Target, an ankyrin repeat-containing domain protein from Petromyces alliaceus: MRSLYLAAYNGHESTVRLLLGHGATIGTEWRCLKDIGRSGNSGIIMAFVEACSSITDETHRKWALENLWGDM

Starting design, a 73-residue minibinder: SGIRRIRRVLIESIEKLGPESERFKRRAKRILRSITSEDDLARVAAIVVEYQKAVRSGSPALAEEALRKIERV

This is the structural model for those sequences.
């Protein structure tokens, strides 16, 4: 499991934002994205909304946000 | 639903903005409360993120650009 998602699972928002700010990227980890979106941690969810919204490829961005939204 | 959950998170996030952002906060909250589609939520979320980044970086020009975007929604 990548350090980004491990930090998110442990509720370490500052570490999540640090990793994203240093170039950690959203990949294909759809289960991790869904788990984060359902976590109830608003700060970490917002960090991932920010990262996913910054994805330049439209198909990848839409896919990532849909998984982050969770049970849609 | 995921829309309701993310709407709440976005509204909570923009509530943390200071009084200098009151126009953005009012407009963004109004739009977020009316959203029914994932595509619209994604578009508005991107504008909210753009505004928050502009405020964090101390860039009034970028903040104004994001404000203009949210006003056109």
């Amino acid at each position: 499991m990548r350090s980004l998602y491990l930090a998110a699972y442990n509720g370490h928002e500052s570490t999540v934002r640090l990793l994203l700010g240093h170039g950690a990227t959203i990949g294909t980890e759809w289960r991790c994205l869904k788990d984060i979106g359902r976590s109830g941690n608003s700060g970490i969810i917002m960090a991932f909304v920010e990262a996913c919204s910054s994805i330049t490829d439209e198909t990848h961005r839409k896919w990532a946000l849909e998984n982050l939204w969770g049970d849609m | 639903s995921g829309i309701r959950r993310i709407r709440r998170v976005l509204i909570e996030s923009i509530e943390k903005l200071g009084p200098e952002s009151e126009r953005f906060k009012r407009r963004a909250k109004r739009i977020l409360r009316s959203i029914t589609s994932e595509d619209d939520l994604a578009r508005v979320a991107a504008i909210v993120v753009e505004y928050q980044k502009a405020v964090r970086s101390g860039s009034p020009a970028l903040a104004e650009e994001a404000l203009r975007k949210i006003e056109r929604v």

The site is largely helical. Binder helix 1 lies against the target's Ile45, Met46 and Trp69, while helix 3 also meets Trp69 and forms salt bridges with target Glu50 and Lys62. None of these binders has been made or assayed, so structures and binding effects alike are predictions. Each design is built on and compared with the reference, the best design so far.

## Design 1

Tried alanine 45 to isoleucine; binding drops, per model. Binder Ala45, on helix 3, only grazes target Val49 and Ser53, whereas isoleucine reaches target Trp69. The added contact brings no benefit, perhaps because a bulky, branched side chain fits poorly here.

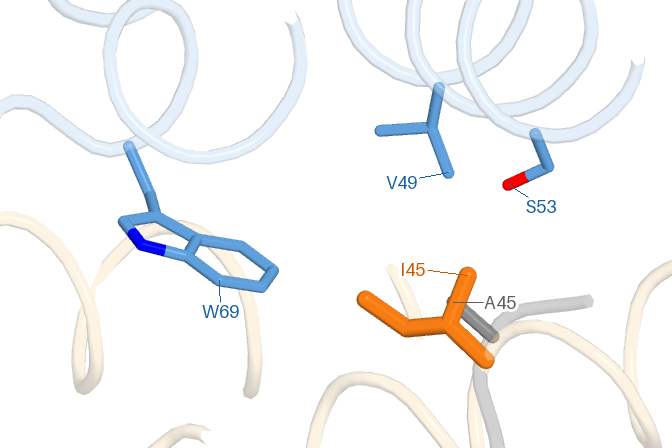
Alanine 45 (old side chain, gray) to isoleucine (new, orange), with target Val49, Ser53 and Trp69 (blue). The close-ups each come from a single predicted structure, whose polar contacts are dashed; some don't hold up in repeat predictions, and the text doesn't count them.

## Design 2

The glutamate 38 to asparagine variant is assessed here, and its predicted binding is on par with the reference. This helix 3 substitution removes a negative charge near target Glu66, keeps contact with target Trp69 and adds a hydrogen bond to target Asp71. The contacts do not explain the lack of gain, and the reference stays.

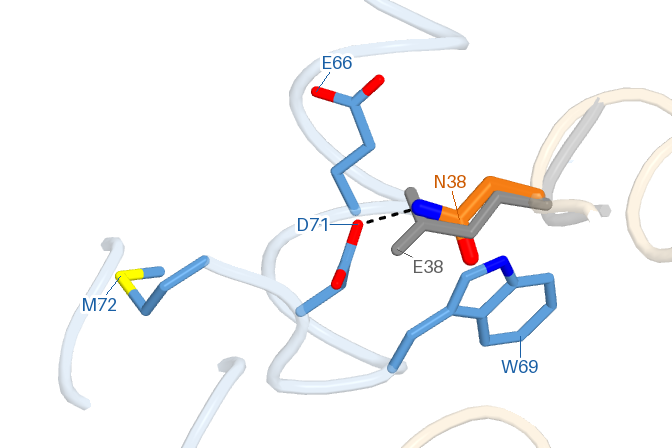
Glutamate 38 to asparagine, with target Glu66, Trp69 and Asp71.

## Design 3

Per the model, combining arginine 5 to histidine, valine 9 to asparagine and alanine 42 to tyrosine probably lowers affinity sharply. In the reference, binder Arg5 hydrogen-bonds to the target backbone at Gly37 and Trp69, binder Val9 rests on target Ser42, Ile45 and Met46, and binder Ala42 skims target Leu65 and Trp69. The variant cannot be placed reliably. A polar amide may suit that greasy patch less than valine, but no substitution is isolated.

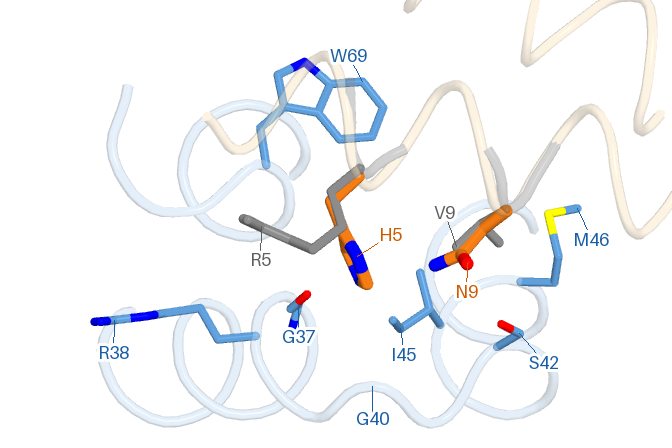
Arginine 5 to histidine and valine 9 to asparagine, overlaid on the reference pose, with target Gly37, Ile45, Met46 and Trp69.

## Design 4

Looking at isoleucine 6 to glutamate, valine 49 to glutamate and glutamine 52 to methionine, the computed binding verdict is strongly unfavorable. Beforehand, binder Ile6 meets target Trp69, binder Val49 meets target Glu50, and binder Gln52 brushes target Met46. No dependable binding mode emerges afterward. Putting carboxylates against an aromatic ring and another acid is a plausible cause.

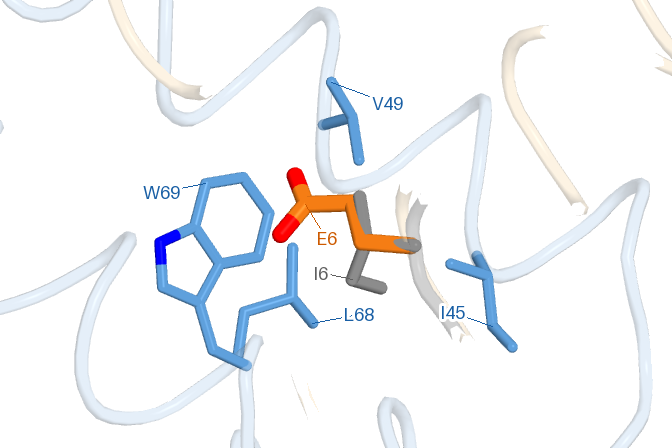
Isoleucine 6 to glutamate, overlaid on the reference pose, with target Ile45, Val49, Leu68 and Trp69.

## Design 5

Predicted binding after serine 1 to threonine, isoleucine 3 to alanine and alanine 45 to glycine is much weaker. The variant's placement is uncertain, and the old contacts explain little: binder Ser1 grazes target Asp71, binder Ile3 has no lasting partner, and binder Ala45 makes only marginal contact. Glycine may destabilize helix 3, though its effect is not separated from the others.

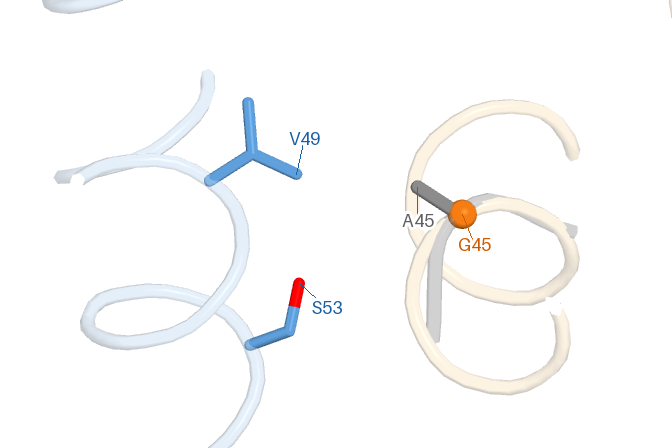
Alanine 45 to glycine, with target Val49 and Ser53.

## Design 6

Tried leucine 10 to isoleucine; binding rises greatly, per model. Binder Leu10, on helix 1, leans on target Met46, yet isoleucine holds no steady contact. Instead, binder Val48 and Val49 settle against Met46, and binder Val9 reaches target Trp69. Binder Glu38 is no longer close to target Glu66, while the hydrogen bonds from binder Gly2 to target Asp71 and binder Glu12 to target Ser42 disappear. The different branching may let both helices seat better on the nonpolar surface. This becomes the reference.

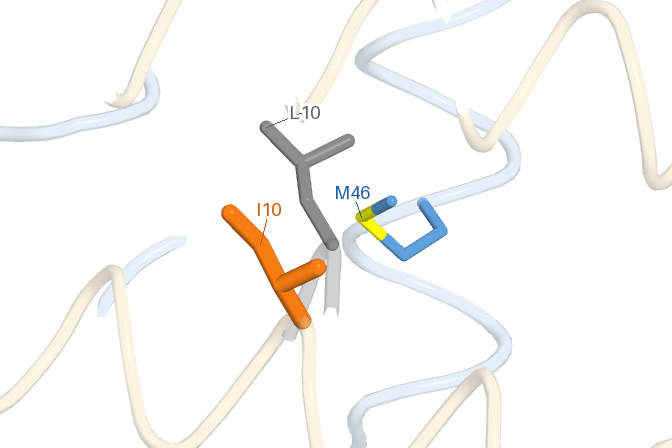
Leucine 10 to isoleucine, with target Met46.

## Design 7

Here the variant is isoleucine 6 to phenylalanine, and its modelled binding is weaker than that of the reference. Both side chains lie against target Trp69, but binder Val49 loses target Met46 and binder Lys53 loses target Glu50. In this background, the larger ring on helix 1 may nudge helix 3 away.

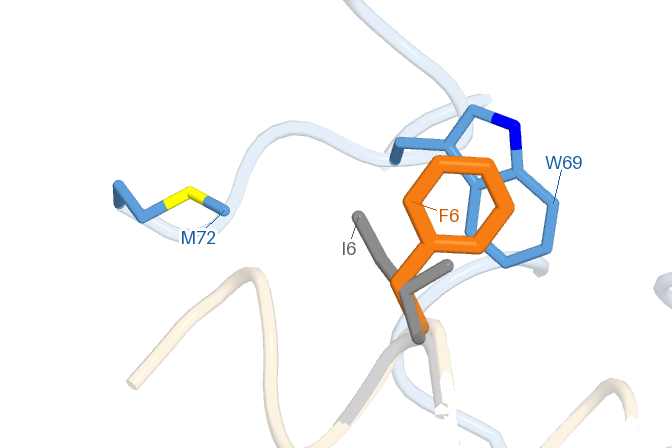
Isoleucine 6 to phenylalanine, with target Trp69 and Met72.

## Design 8

Per the model, glutamate 38 to asparagine, now alongside binder Ile10, probably lowers affinity. The side chain trades target Met72 for Trp69, and the binder shifts. Binder Leu41 gains target Trp69 and binder Lys53 hydrogen-bonds to target Ser54, but the valine contacts that arrived with Ile10 vanish, which may be the greater cost.

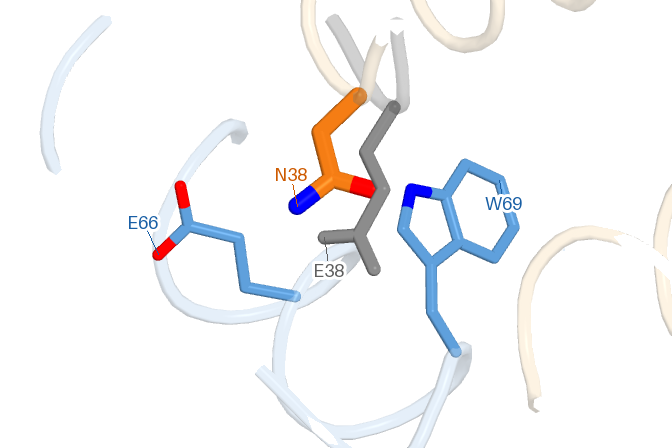
Glutamate 38 to asparagine, the old binder overlaid on the new pose, with target Glu66 and Trp69.

## Design 9

Looking at serine 13 to glutamate, the predicted effect on binding is unfavorable. Binder Ser13, on helix 1, touches target Met46. Glutamate keeps that contact and adds hydrogen bonds to target Ser42 and the Gly43 backbone, but approaches the target's own Glu13. Repulsion, along with rearranged packing elsewhere, may outweigh the new bonds.

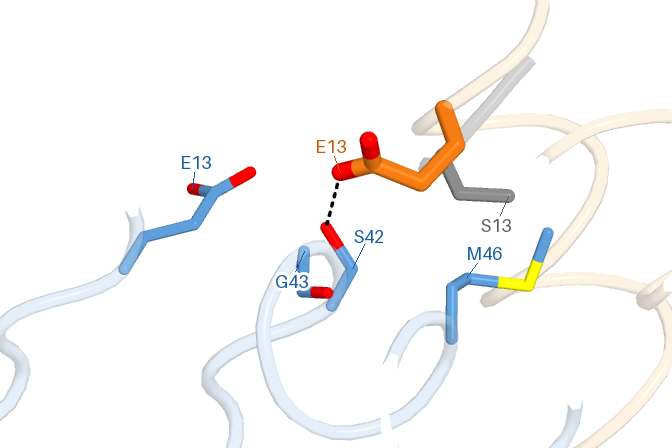
Serine 13 to glutamate, with target Glu13, Ser42, Gly43 and Met46.

## Design 10

Computed binding after alanine 46 to leucine is stronger. Binder Ala46, on helix 3, has no persistent partner. Leucine just reaches target Val49 and Ser53, and binder Ile10 now engages target Met46. Leucine favors helices and may fill spare room beside the interface. It is carried into the new reference.

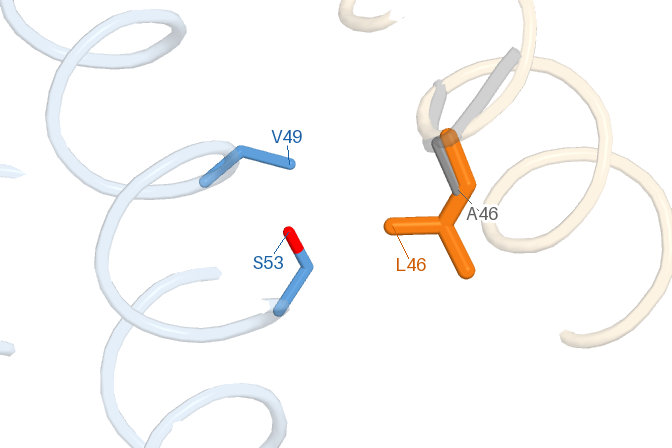
Alanine 46 to leucine, with target Val49 and Ser53.

## Design 11

Tried isoleucine 3 to lysine; binding holds steady, per model. Neither side chain consistently touches the target from this spot early in helix 1. Changes elsewhere may cancel: binder Glu12 and Ala45 gain target Ser42 and Trp69, respectively, while binder Ile6 and Ile10 lose target Met72 and Met46. The reference keeps isoleucine.

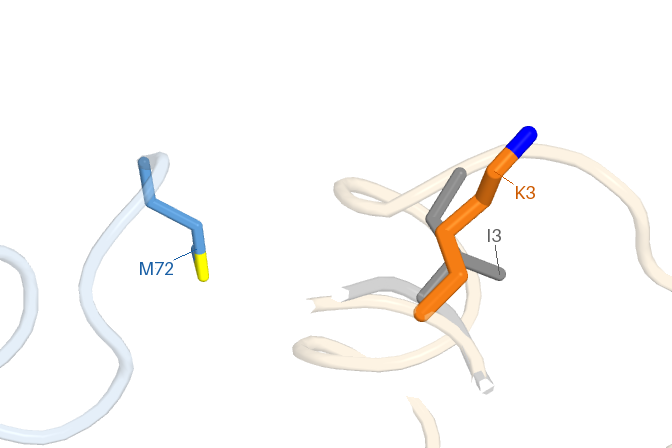
Isoleucine 3 to lysine, with target Met72.

## Design 12

Glutamate 38 to asparagine is assessed with binder Leu46 present, and expected binding is weaker than that of the reference. Contact with target Met72 gives way to a hydrogen bond with target Asp71. Helix 3 gains some packing, but binder Ile6 loses target Met72 and binder Val9 loses target Trp69, suggesting a looser helix 1.

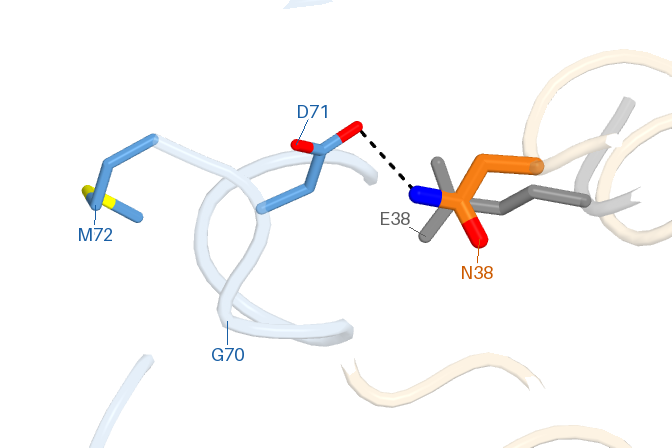
Glutamate 38 to asparagine, with target Gly70, Asp71 and Met72.

## Design 13

Per the model, combining arginine 5 to glutamate, isoleucine 6 to phenylalanine and alanine 42 to glutamate probably boosts affinity. Binder position 5 exchanges a hydrogen bond to the target's Gly37 backbone for contact with target Met72. Binder Phe6 keeps target Trp69 and Met72 and adds target Val49. On helix 3, where alanine had no stable partner, binder Glu42 forms a salt bridge with target Lys62, lies against target Leu65 and Trp69, and hydrogen-bonds to that tryptophan, despite nearby target Glu66. Binder Ile3 and Glu38 also reach Trp69 as binder Val9 leaves it.

Phenylalanine alone fared worse in an earlier background, so it either depends on context or is offset by its companions. All three substitutions enter the reference, with credit going to the set.

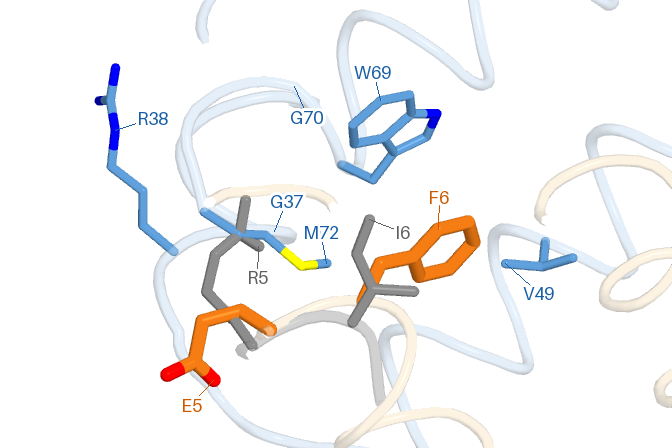
Isoleucine 6 to phenylalanine and arginine 5 to glutamate, with target Gly37, Val49, Trp69 and Met72.

## Design 14

Looking at glutamate 42 to tyrosine, the modelled binding verdict is strongly unfavorable. Tyrosine rests on target Leu65 and Glu66 but gives up the salt bridge to target Lys62 and the hydrogen bond to target Trp69. Binder Ile3 also loses Trp69, and binder Ser13 loses target Met46. This spot appears to suit a flexible carboxylate much better than a bulky neutral ring.

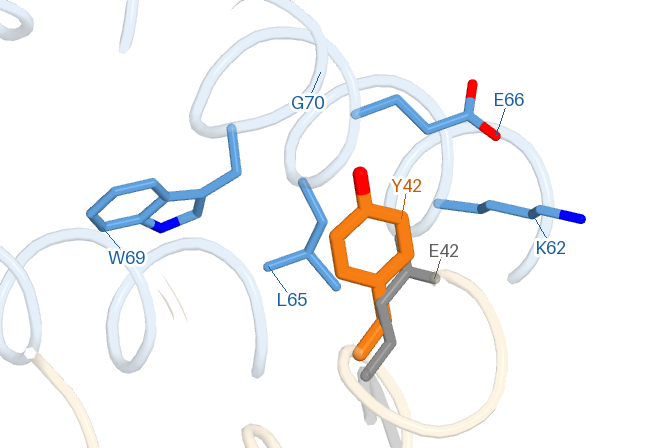
Glutamate 42 to tyrosine, with target Lys62, Leu65, Glu66 and Trp69.

## Design 15

Predicted binding after phenylalanine 6 to aspartate, glutamate 38 to phenylalanine and valine 49 to tryptophan is far weaker. In the reference, binder Phe6 and Glu38 both touch target Trp69, and binder Val49 sits against target Val49 and Glu50. The variant finds no convincing position. Burying a charge at 6 or crowding 49 could each contribute.

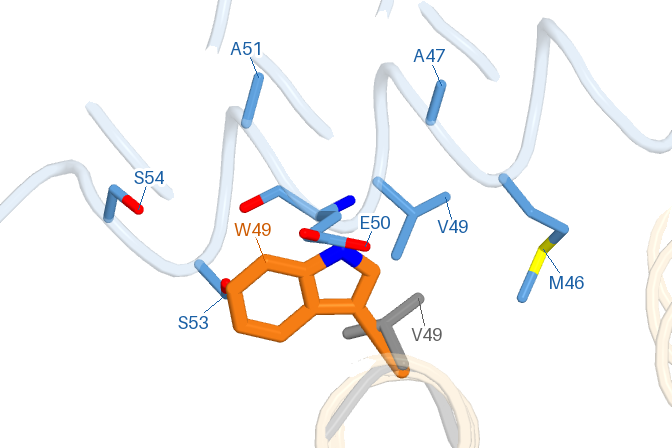
Valine 49 to tryptophan, overlaid on the reference pose, with target Met46, Val49, Glu50 and Ser53.

## Design 16

Tried serine 13 to lysine; binding drops steeply, per model. Serine fits against target Met46, whereas the lysine variant has no reliable placement. Since glutamate also fared worse here, the difficulty may be a long, charged side chain of either sign.

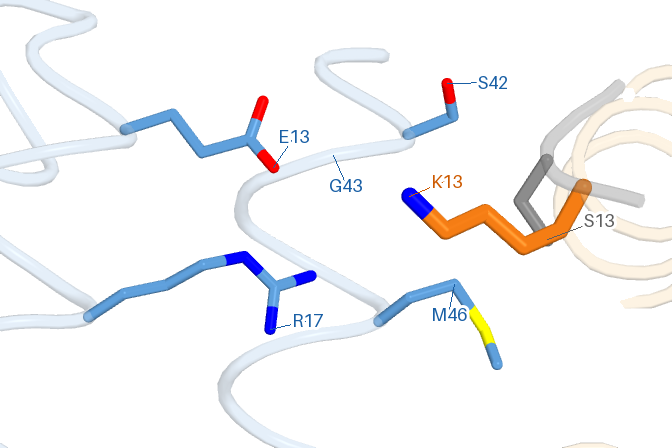
Serine 13 to lysine, with target Glu13, Arg17, Ser42 and Met46.

## Design 17

The phenylalanine 6 to tyrosine variant is assessed here, and its computed binding is weaker than that of the reference. Tyrosine retains target Trp69 and Met72 and adds a hydrogen bond to Trp69, but loses target Val49. Binder Ile3 and Glu38 let go of Trp69, and binder Glu5 of Met72. Accommodating the hydroxyl seems to disturb the surrounding packing.

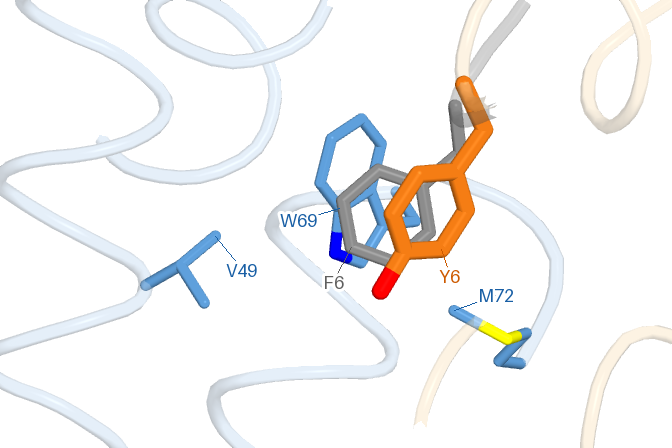
Phenylalanine 6 to tyrosine, with target Val49, Trp69 and Met72.

## Overall result

Design 13 is the best, with a confidently modelled interface and far stronger predicted binding than the start. It carries leucine 10 to isoleucine, alanine 46 to leucine, arginine 5 to glutamate, isoleucine 6 to phenylalanine and alanine 42 to glutamate.

Final sequence: SGIREFRRVIIESIEKLGPESERFKRRAKRILRSITSEDDLERVALIVVEYQKAVRSGSPALAEEALRKIERV

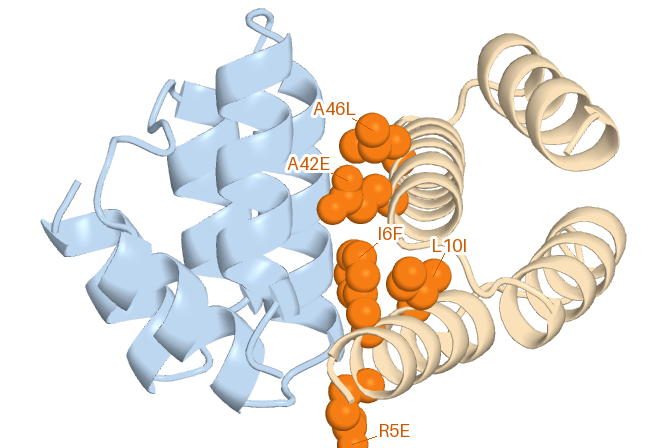
The final complex, target pale blue and binder pale orange, with side chains that differ from the start as orange spheres.

## What this target wants

The predictions favor nonpolar cover over the target's Ile45, Met46, Val49, Leu65 and Trp69. Binder helix 1 supplies Ile3, Phe6, Val9 and Ile10, and helix 3 supplies Leu46, Val48 and Val49. Isoleucine at 10 and leucine at 46 each help as single substitutions, whereas phenylalanine at 6 comes out ahead of isoleucine only in the design that also has glutamates at 5 and 42.

Around this core, the favored design pairs binder Asp39 and Glu42 with target Lys62, and binder Arg56 with target Glu50. It keeps glutamate at binder position 38 and small side chains at 13 and 45, serine and alanine.

In the binder, the predictions argue against long charged residues at 13, tyrosine at 6 or 42, isoleucine at 45 and, once Ile10 is present, asparagine at 38. Acids at 6 or 49 also look risky, though they appear only in combinations. An extra hydrogen bond is not expected to help when it costs packing around target Met46 and Trp69.